Fitting an antibody Fv to a DUF2325 protein

The target is a DUF2325 domain-containing protein from Bacillota: MSVVIVGGHDRMVARYKKICKSYKCKVKVFTQMRADFNKQIGSPDVLVLFTSTVSHKMVRCALDEVDSDRTDIVRCHTSSGTALTEILEECCCKCSKCGGKCDGESA

The starting binder is an antibody Fv: VH: QVQLVQSGAEVKKPGASVKVSCKASGYIDTSNQIHWVRQAPGQGLEWMGRITISFGNAKYAPRLQDRVTMTRDTSTSTVYMELSSLRSEDTAVYYCARLDSKTKILYWGQGTTVTVSS VL: DVVMTQSPLSLPVTLGQPASISCKSSQSFLQFYGFNFLHWFQQRPGQSPRRLIYKVSNRLSGVPDRFSGSGSGTDFTLKISRVEAEDVGVYYCMQSVQLPLTFGQGTRLEIK

Predicted complex (target, then binder):
């Protein structure tokens, strides 16, 4: 599963990547606007917007690049590792009956 | 470039299940989503759910989530939609659809007619 | 769920005249940050649907420039500046701001 994270703090990037790796997700993290931002987003399976830490312009740019009928867009006010974990639990474990089941989920 | 070919028409009795296939006639991008949309005779379009091919996870319309299952087989470039506990109101044409993220064209399968009758 | 309501549901039009179709949402798209995730589809008789316009106003390749889309918030519009015989069919709006994806009821366009 491919994930793009927009927002959060620079110091959290390594933590975000570690959490996504534990869910076997490929991740790109953008905490600041950069050249080629629109080109780098691509067409991920999930777009996470940590809205408290980004400008409206950056959010608008990200949303202009993705198609919401292809990409699951999750908007979250907080940007903690716990917040990201909860998002991935919802996308990976509760979104699929057959694929993406978590360990210990009853059949 | 990619065509979606669906399985043939089906006639079912109430209480049965139906499994419709949707095969890409070529390469399918494993990062794509496949949507399922149905249309009852003379009615509008109803989104049923979608499956993310790369991980096999699905999201379903809440109205159907207890009866619908979507799966994929990446080795054959095929996705499946199974609807159980069929009722007469499930009589419809069932479409699969995929977005081409470069052209923004939404490609549709030819449709599969499912008739549920006593 | 975000409910999409179309008007009119039936639209008879004289060839060469303009047509306008309204689509209203039960919730403002502004609250989702995805304020332009509204799309328009055409279904010609006996065919699968096809997307005409994505994200309010972007025409897909091969869609004539007589089709235009506009709107924001809760109110969206599809316009056809000069209706042609090939435009007969049913038109749907669809929102993709929130799951489940939802369509309007459809507007049947006919030549009178």
């Amino acid at each position: 599963m491919s994930v793009v994270i927009v927002g959060g703090h620079d110091r959290m990037v390594a933590r975000y990547k570690k959490i996504c790796k534990s869910y076997k997700c490929k991740v790109k993290v953008f905490t600041q606007m950069r050249a080629d931002f629109n080109k780098q987003i691509g067409s991920p399976d999930v777009l996470v917007l940590f809205t408290s830490t980004v400008s409206h312009k950056m959010v608008r740019c990200a949303l202009d690049e993705v198609d919401s009928d292809r990409t699951d867009i999750v908007r979250c006010h907080t940007s903690s590792g716990t917040a990201l974990t909860e998002i991935l639990e919802e996308c990976c474990c509760k979104c699929s009956k057959c694929g993406g089941k978590c360990d210990g989920e009853s059949a | 470039q990619v065509q979606l070919v669906q399985s043939g028409a089906e006639v079912k009795k109430p209480g049965a299940s139906v499994k419709v296939s949707c095969k890409a006639s070529g390469y399918i991008d494993t990062s794509n989503q496949i949507h399922w949309v149905r249309q009852a005779p003379g009615q509008g379009l109803e989104w049923m759910g979608r499956i993310t091919i790369s991980f096999g996870n699905a999201k379903y319309a809440p109205r159907l989530q207890d009866r619908v299952t979507m799966t994929r087989d990446t080795s054959t470039s095929t996705v499946y939609m199974e609807l159980s506990s069929l009722r007469s109101e499930d009589t419809a044409v069932y479409y699969c659809a995929r977005l081409d993220s470069k052209t923004k064209i939404l490609y549709w399968g030819q449709g599969t007619t499912v008739t549920v009758s006593s | 769920d975000v409910v999409m309501t179309q008007s009119p549901l039936s639209l008879p039009v004289t060839l060469g005249q303009p047509a306008s179709i309204s689509c209203k949402s039960s919730q403002s798209f502004l609250q989702f940050y995805g304020f332009n995730f509204l799309h328009w589809f055409q279904q010609r008789p006996g065919q699968s649907p096809r997307r005409l316009i994505y994200k309010v106003s972007n025409r897909l390749s091969g869609v004539p420039d007589r089709f235009s889309g506009s709107g924001s918030g809760t109110d969206f519009t599809l316009k056809i500046s000069r209706v042609e015989a090939e435009d007969v069919g049913v038109y749907y709006c669809m929102q993709s701001v929130q799951l489940p994806l939802t369509f309007g009821q459809g507007t049947r366009l006919e030549i009178k």

The site centers on a target loop, V66 to T71, between a helix carrying L63 and a strand carrying D72, I73 and R75. M1, D45 and the region around E90 also contribute. Binder residues are marked HC (heavy chain) or LC (light chain) and numbered sequentially along each chain; unmarked residues are the target's. All structures and binding outcomes here come from prediction, and none has been measured.

The starting Fv, our initial parent sequence, has no reliable placement on the target, so its contacts are unknown. What happens with HC S31K and LC N36L/K55R together?

This mutant is predicted to bind worse. It has no reliable placement either, so contacts cannot explain the loss.

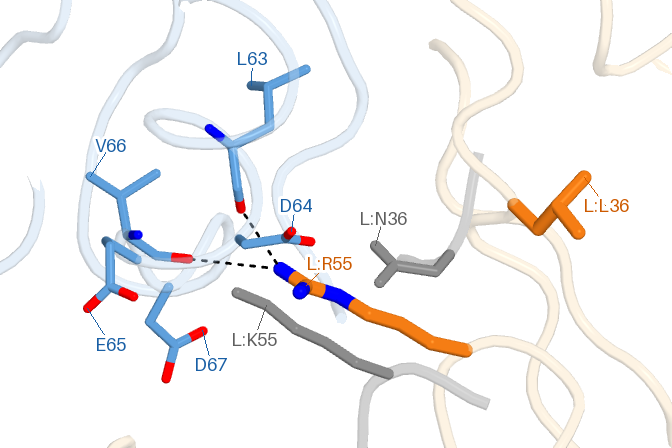
LC N36L/K55R with target L63 to D67, showing old side chains in gray, new ones in orange and target residues in blue. Here and below, any dashes link polar atoms that lie close in one sampled model; a bond that most other predictions lack is treated as absent in the text.

Does LC Y33R, trading an aromatic ring for a positive charge, make a difference?

Predicted affinity decreases. The binding geometry stays uncertain, leaving the cause open.

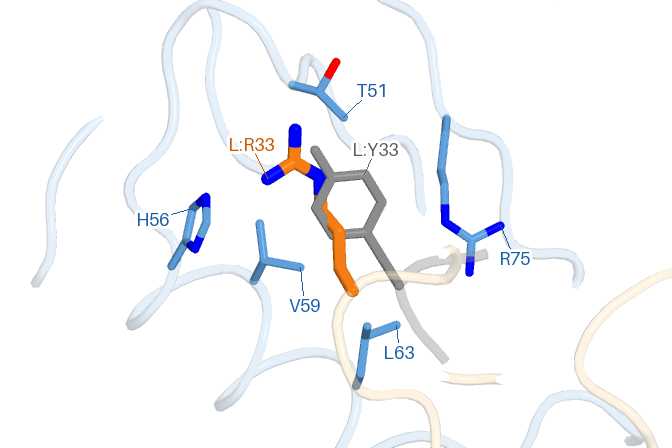
LC Y33R with target T51, H56, V59, L63 and R75.

What about LC S96H, which enlarges a small side chain in CDR-L3?

The swap is expected to hurt, again with no trustworthy structure to say why.

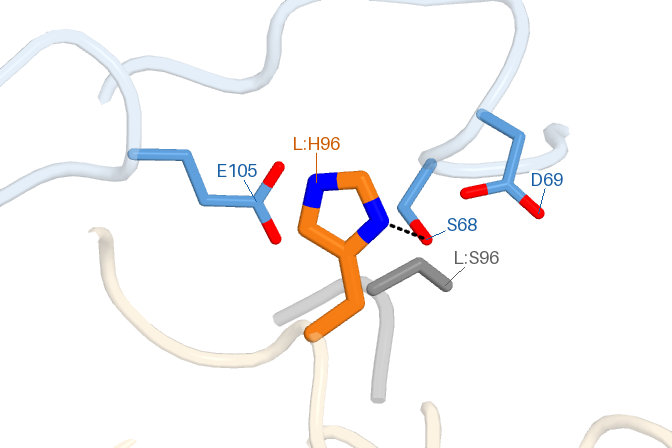
LC S96H with target S68, D69 and E105.

How does HC N57T fare alongside LC Y33D/G34A?

The combination is a poorer predicted binder. Its position is unresolved, and no single swap can be blamed.

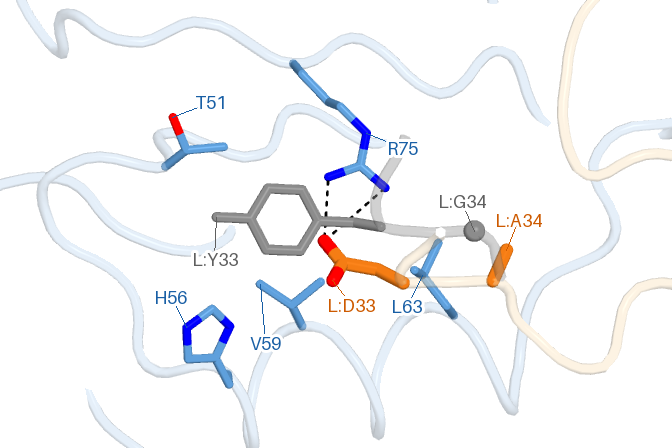
LC Y33D/G34A with target T51, H56, V59, L63 and R75.

What follows from HC K104I, which replaces a CDR-H3 charge with a hydrophobic branch?

The predicted effect is negative, and there are still no dependable contacts to interpret.

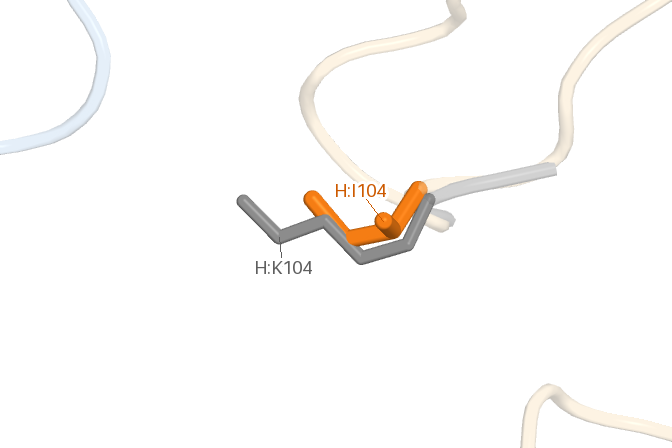
HC K104I, with the old binder overlaid on the new pose and no target residue near enough to draw.

What does HC Q33F do, putting a ring in place of an amide in CDR-H1?

Predicted affinity increases, and this mutant becomes the parent sequence. The Fv now has a defined position, with HC F33 lying against D69, R70, T71 and D72. A broad, rigid ring probably gives this loop a surface to rest on that flexible glutamine does not.

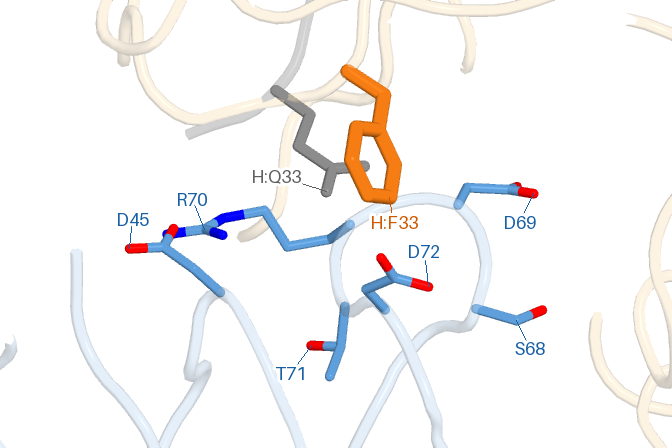
HC Q33F with target D45 and S68 to D72.

HC N57, in CDR-H2, hydrogen-bonds to the backbone of C91. How does HC N57T do alone?

Predicted binding is about the same, and the swap is not kept. Threonine gives up the hydrogen bond and touches C93, suggesting that the bond is either minor or offset by the new contact.

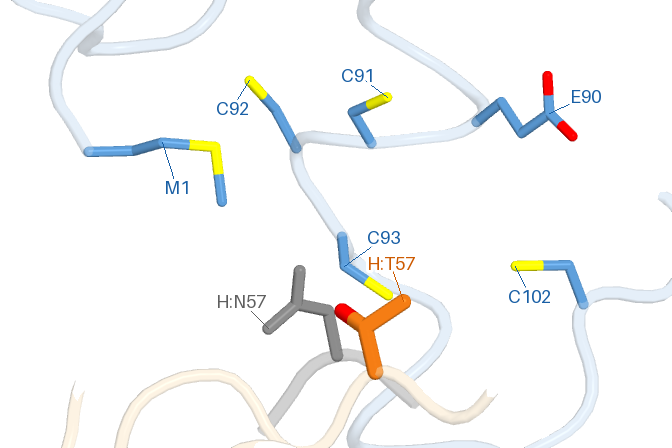
HC N57T with target M1, E90 to C93 and C102.

HC L99, in CDR-H3, sits against D67 and D69. What is the effect of the more polar HC L99Q?

The mutant is predicted to bind far worse, and the Fv can no longer be placed reliably. Although both neighbors are acidic, this position seems to need nonpolar bulk to support the loop.

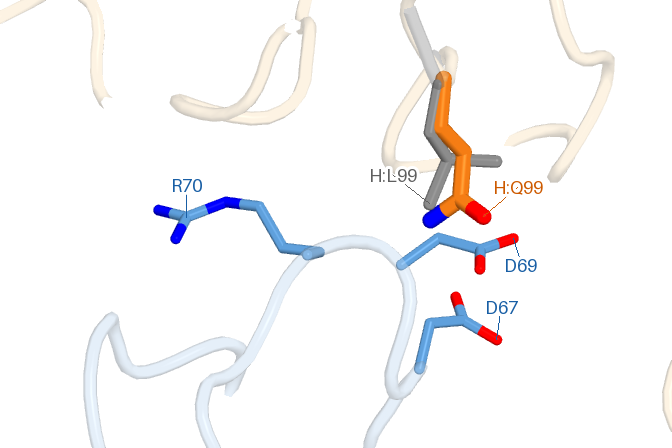
HC L99Q, overlaid on the earlier pose, with target D67, D69 and R70.

HC F55, in CDR-H2, rests on M1 and D45. Does adding a hydroxyl through HC F55Y matter?

Predicted affinity is essentially unchanged, so phenylalanine stays. Tyrosine keeps the packing and adds a hydrogen bond to D45. That bond may only repay the cost of taking the polar groups away from water.

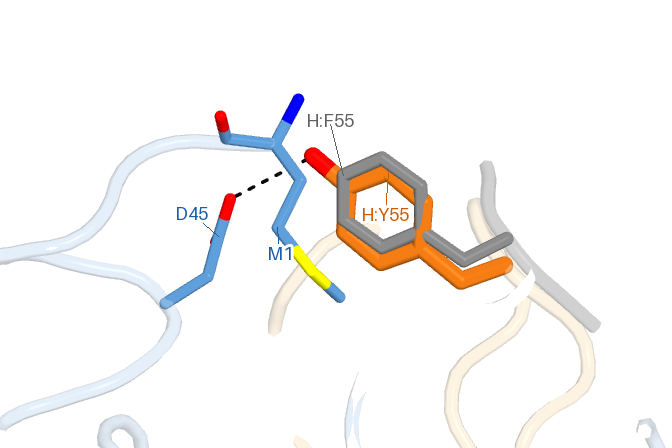
HC F55Y with target M1 and D45.

In CDR-H1, HC D29 forms a salt bridge with R70 and HC N32 grazes it, while framework residue LC Y54 has no lasting target contact. What comes of HC D29P/N32T with LC Y54F?

These swaps are expected to hurt and are dropped. None of the new side chains holds a contact, although LC K55 gains a salt bridge to D67. Losing the R70 pairing is a plausible cause, as is proline's constraint on the backbone, but their effects cannot be separated.

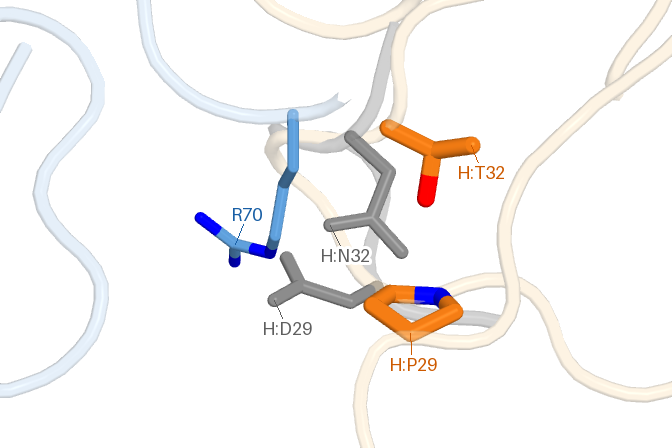
HC D29P/N32T with target R70.

LC F35, in CDR-L1, leans on L63 of the target helix. How does LC F35R fare?

Predicted affinity decreases sharply, and the binding geometry becomes uncertain. A charged arginine is probably a poor substitute for a ring covering a hydrophobic leucine. The parent sequence stands.

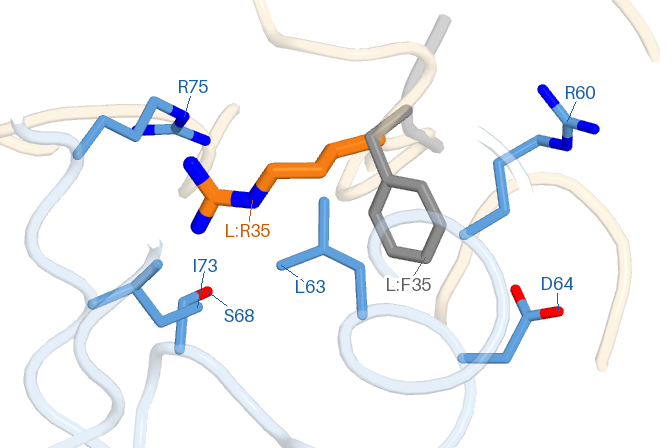
LC F35R, overlaid on the earlier pose, with target R60, L63, D64, S68, I73 and R75.

LC L101, in CDR-L3, makes no consistent contact with the target. What happens with LC L101R?

This mutant is a far better predicted binder and becomes the parent sequence. Arginine forms a salt bridge with D69 and hydrogen-bonds to the side chain and backbone of S68. Its length and charge likely let it engage polar groups that leucine cannot use.

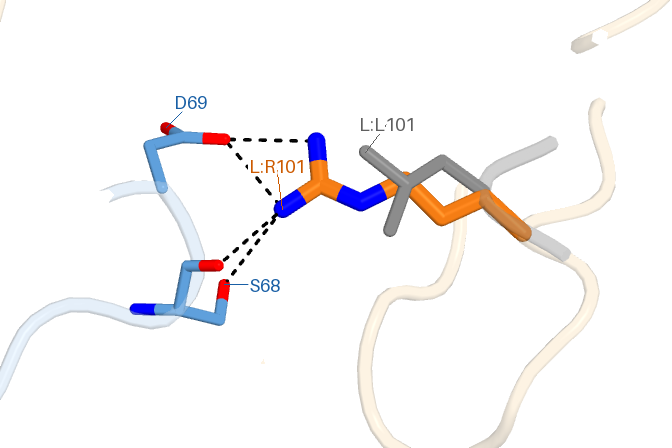
LC L101R with target S68 and D69.

HC F33 now lies along S68 to D72, its backbone hydrogen-bonded to that of D69. HC L99 touches D67 and D69, and LC Y33 touches T51 and V59. What do HC F33Y/L99F and LC Y33E do together?

The predicted effect is positive, and all three swaps enter the parent sequence. HC Y33 keeps the backbone bond and the packing on S68 to R70, adding hydrogen bonds to the T71 and D72 backbones and the D72 side chain. HC F99 reaches R70 as well as D67 and D69, while LC E33 only brushes H56 and R60. Elsewhere, HC K104 settles against D67 and HC N57 loses its bond to C91. Fuller packing around the loop may explain the gain, but this mutant alone cannot assign credit.

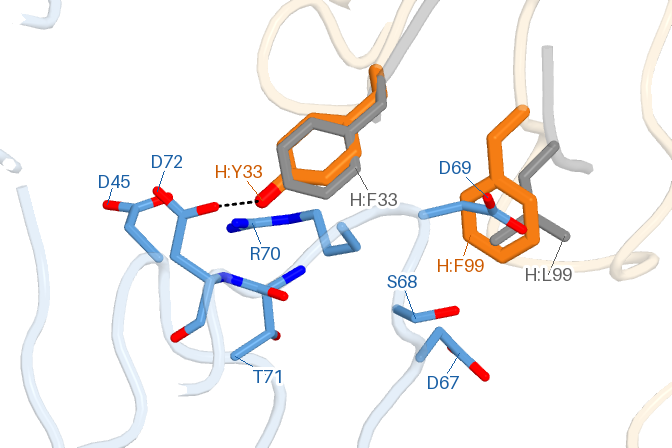
HC F33Y/L99F with target D45 and D67 to D72.

HC Y33 both covers the loop and hydrogen-bonds to it. What is the result of HC Y33L?

The mutant is predicted to bind much worse and is set aside. With leucine, the Fv has no dependable position. Hydrophobicity alone appears insufficient here, which points to the size and flat shape of the ring.

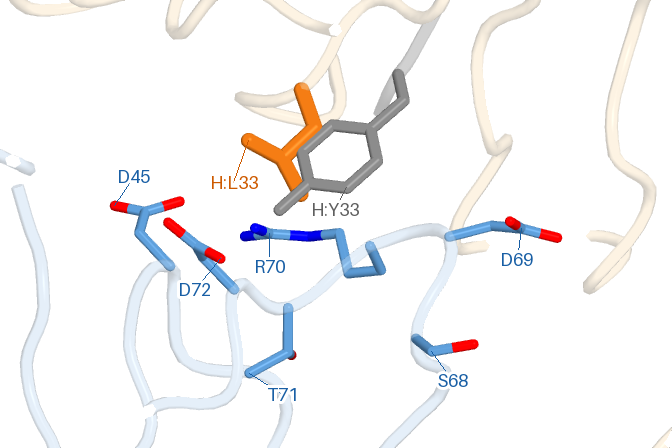
HC Y33L with target D45 and S68 to D72.

HC Y33 hydrogen-bonds to T71 and D72. What happens when HC Y33F removes its hydroxyl?

Predicted affinity holds about level, and the parent sequence keeps tyrosine. Phenylalanine lies along S68 to D72 and retains the backbone bond to D69. The ring therefore seems to matter more than the hydroxyl, and the earlier three-swap gain probably comes from HC L99F, LC Y33E or both.

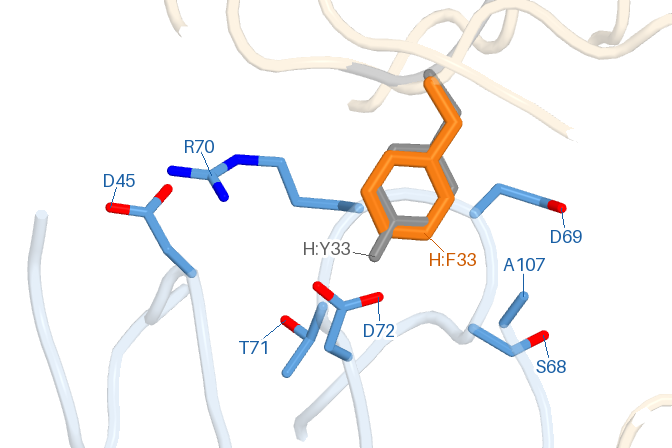
HC Y33F with target D45, S68 to D72 and A107.

The best design overall carries HC Q33Y/L99F and LC Y33E/L101R. It has a confidently modelled interface and is predicted to bind far better than the start: VH: QVQLVQSGAEVKKPGASVKVSCKASGYIDTSNYIHWVRQAPGQGLEWMGRITISFGNAKYAPRLQDRVTMTRDTSTSTVYMELSSLRSEDTAVYYCARFDSKTKILYWGQGTTVTVSS VL: DVVMTQSPLSLPVTLGQPASISCKSSQSFLQFEGFNFLHWFQQRPGQSPRRLIYKVSNRLSGVPDRFSGSGSGTDFTLKISRVEAEDVGVYYCMQSVQLPRTFGQGTRLEIK

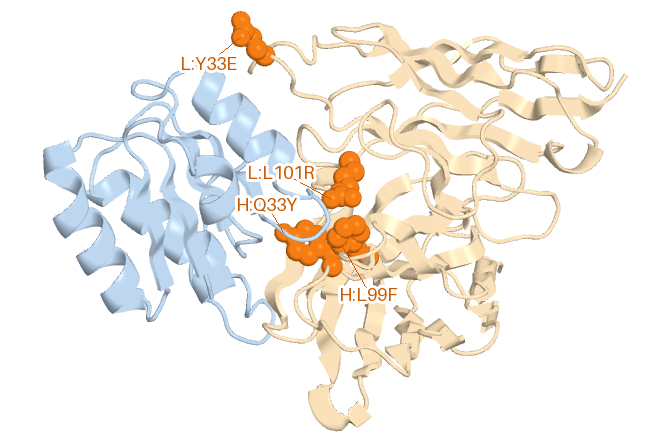
The whole final complex, with the target pale blue, the binder pale orange and side chains that differ from the start as orange spheres.

The predictions favor a binder that grips D67 to D72 with both rings and positive charges. That means phenylalanine or tyrosine at HC 33, nonpolar bulk such as leucine or phenylalanine at HC 99, and arginine at LC 101 to meet S68 and D69. In the final model, salt bridges also join HC K104 to D67, LC R51 to D69, HC R50 to D72 and HC K59 to E90. Beside the loop, LC F35 and LC F37 cover L63.

The predictions argue against glutamine or leucine at HC 33, glutamine at HC 99, arginine at LC 35 and, less certainly, disturbing CDR-H1 near R70. Extra hydroxyl hydrogen bonds at HC 33 or HC 55 bring little expected benefit. Positive charge is favored where it reaches the acidic loop, and a hydrophobic side chain where the binder meets L63.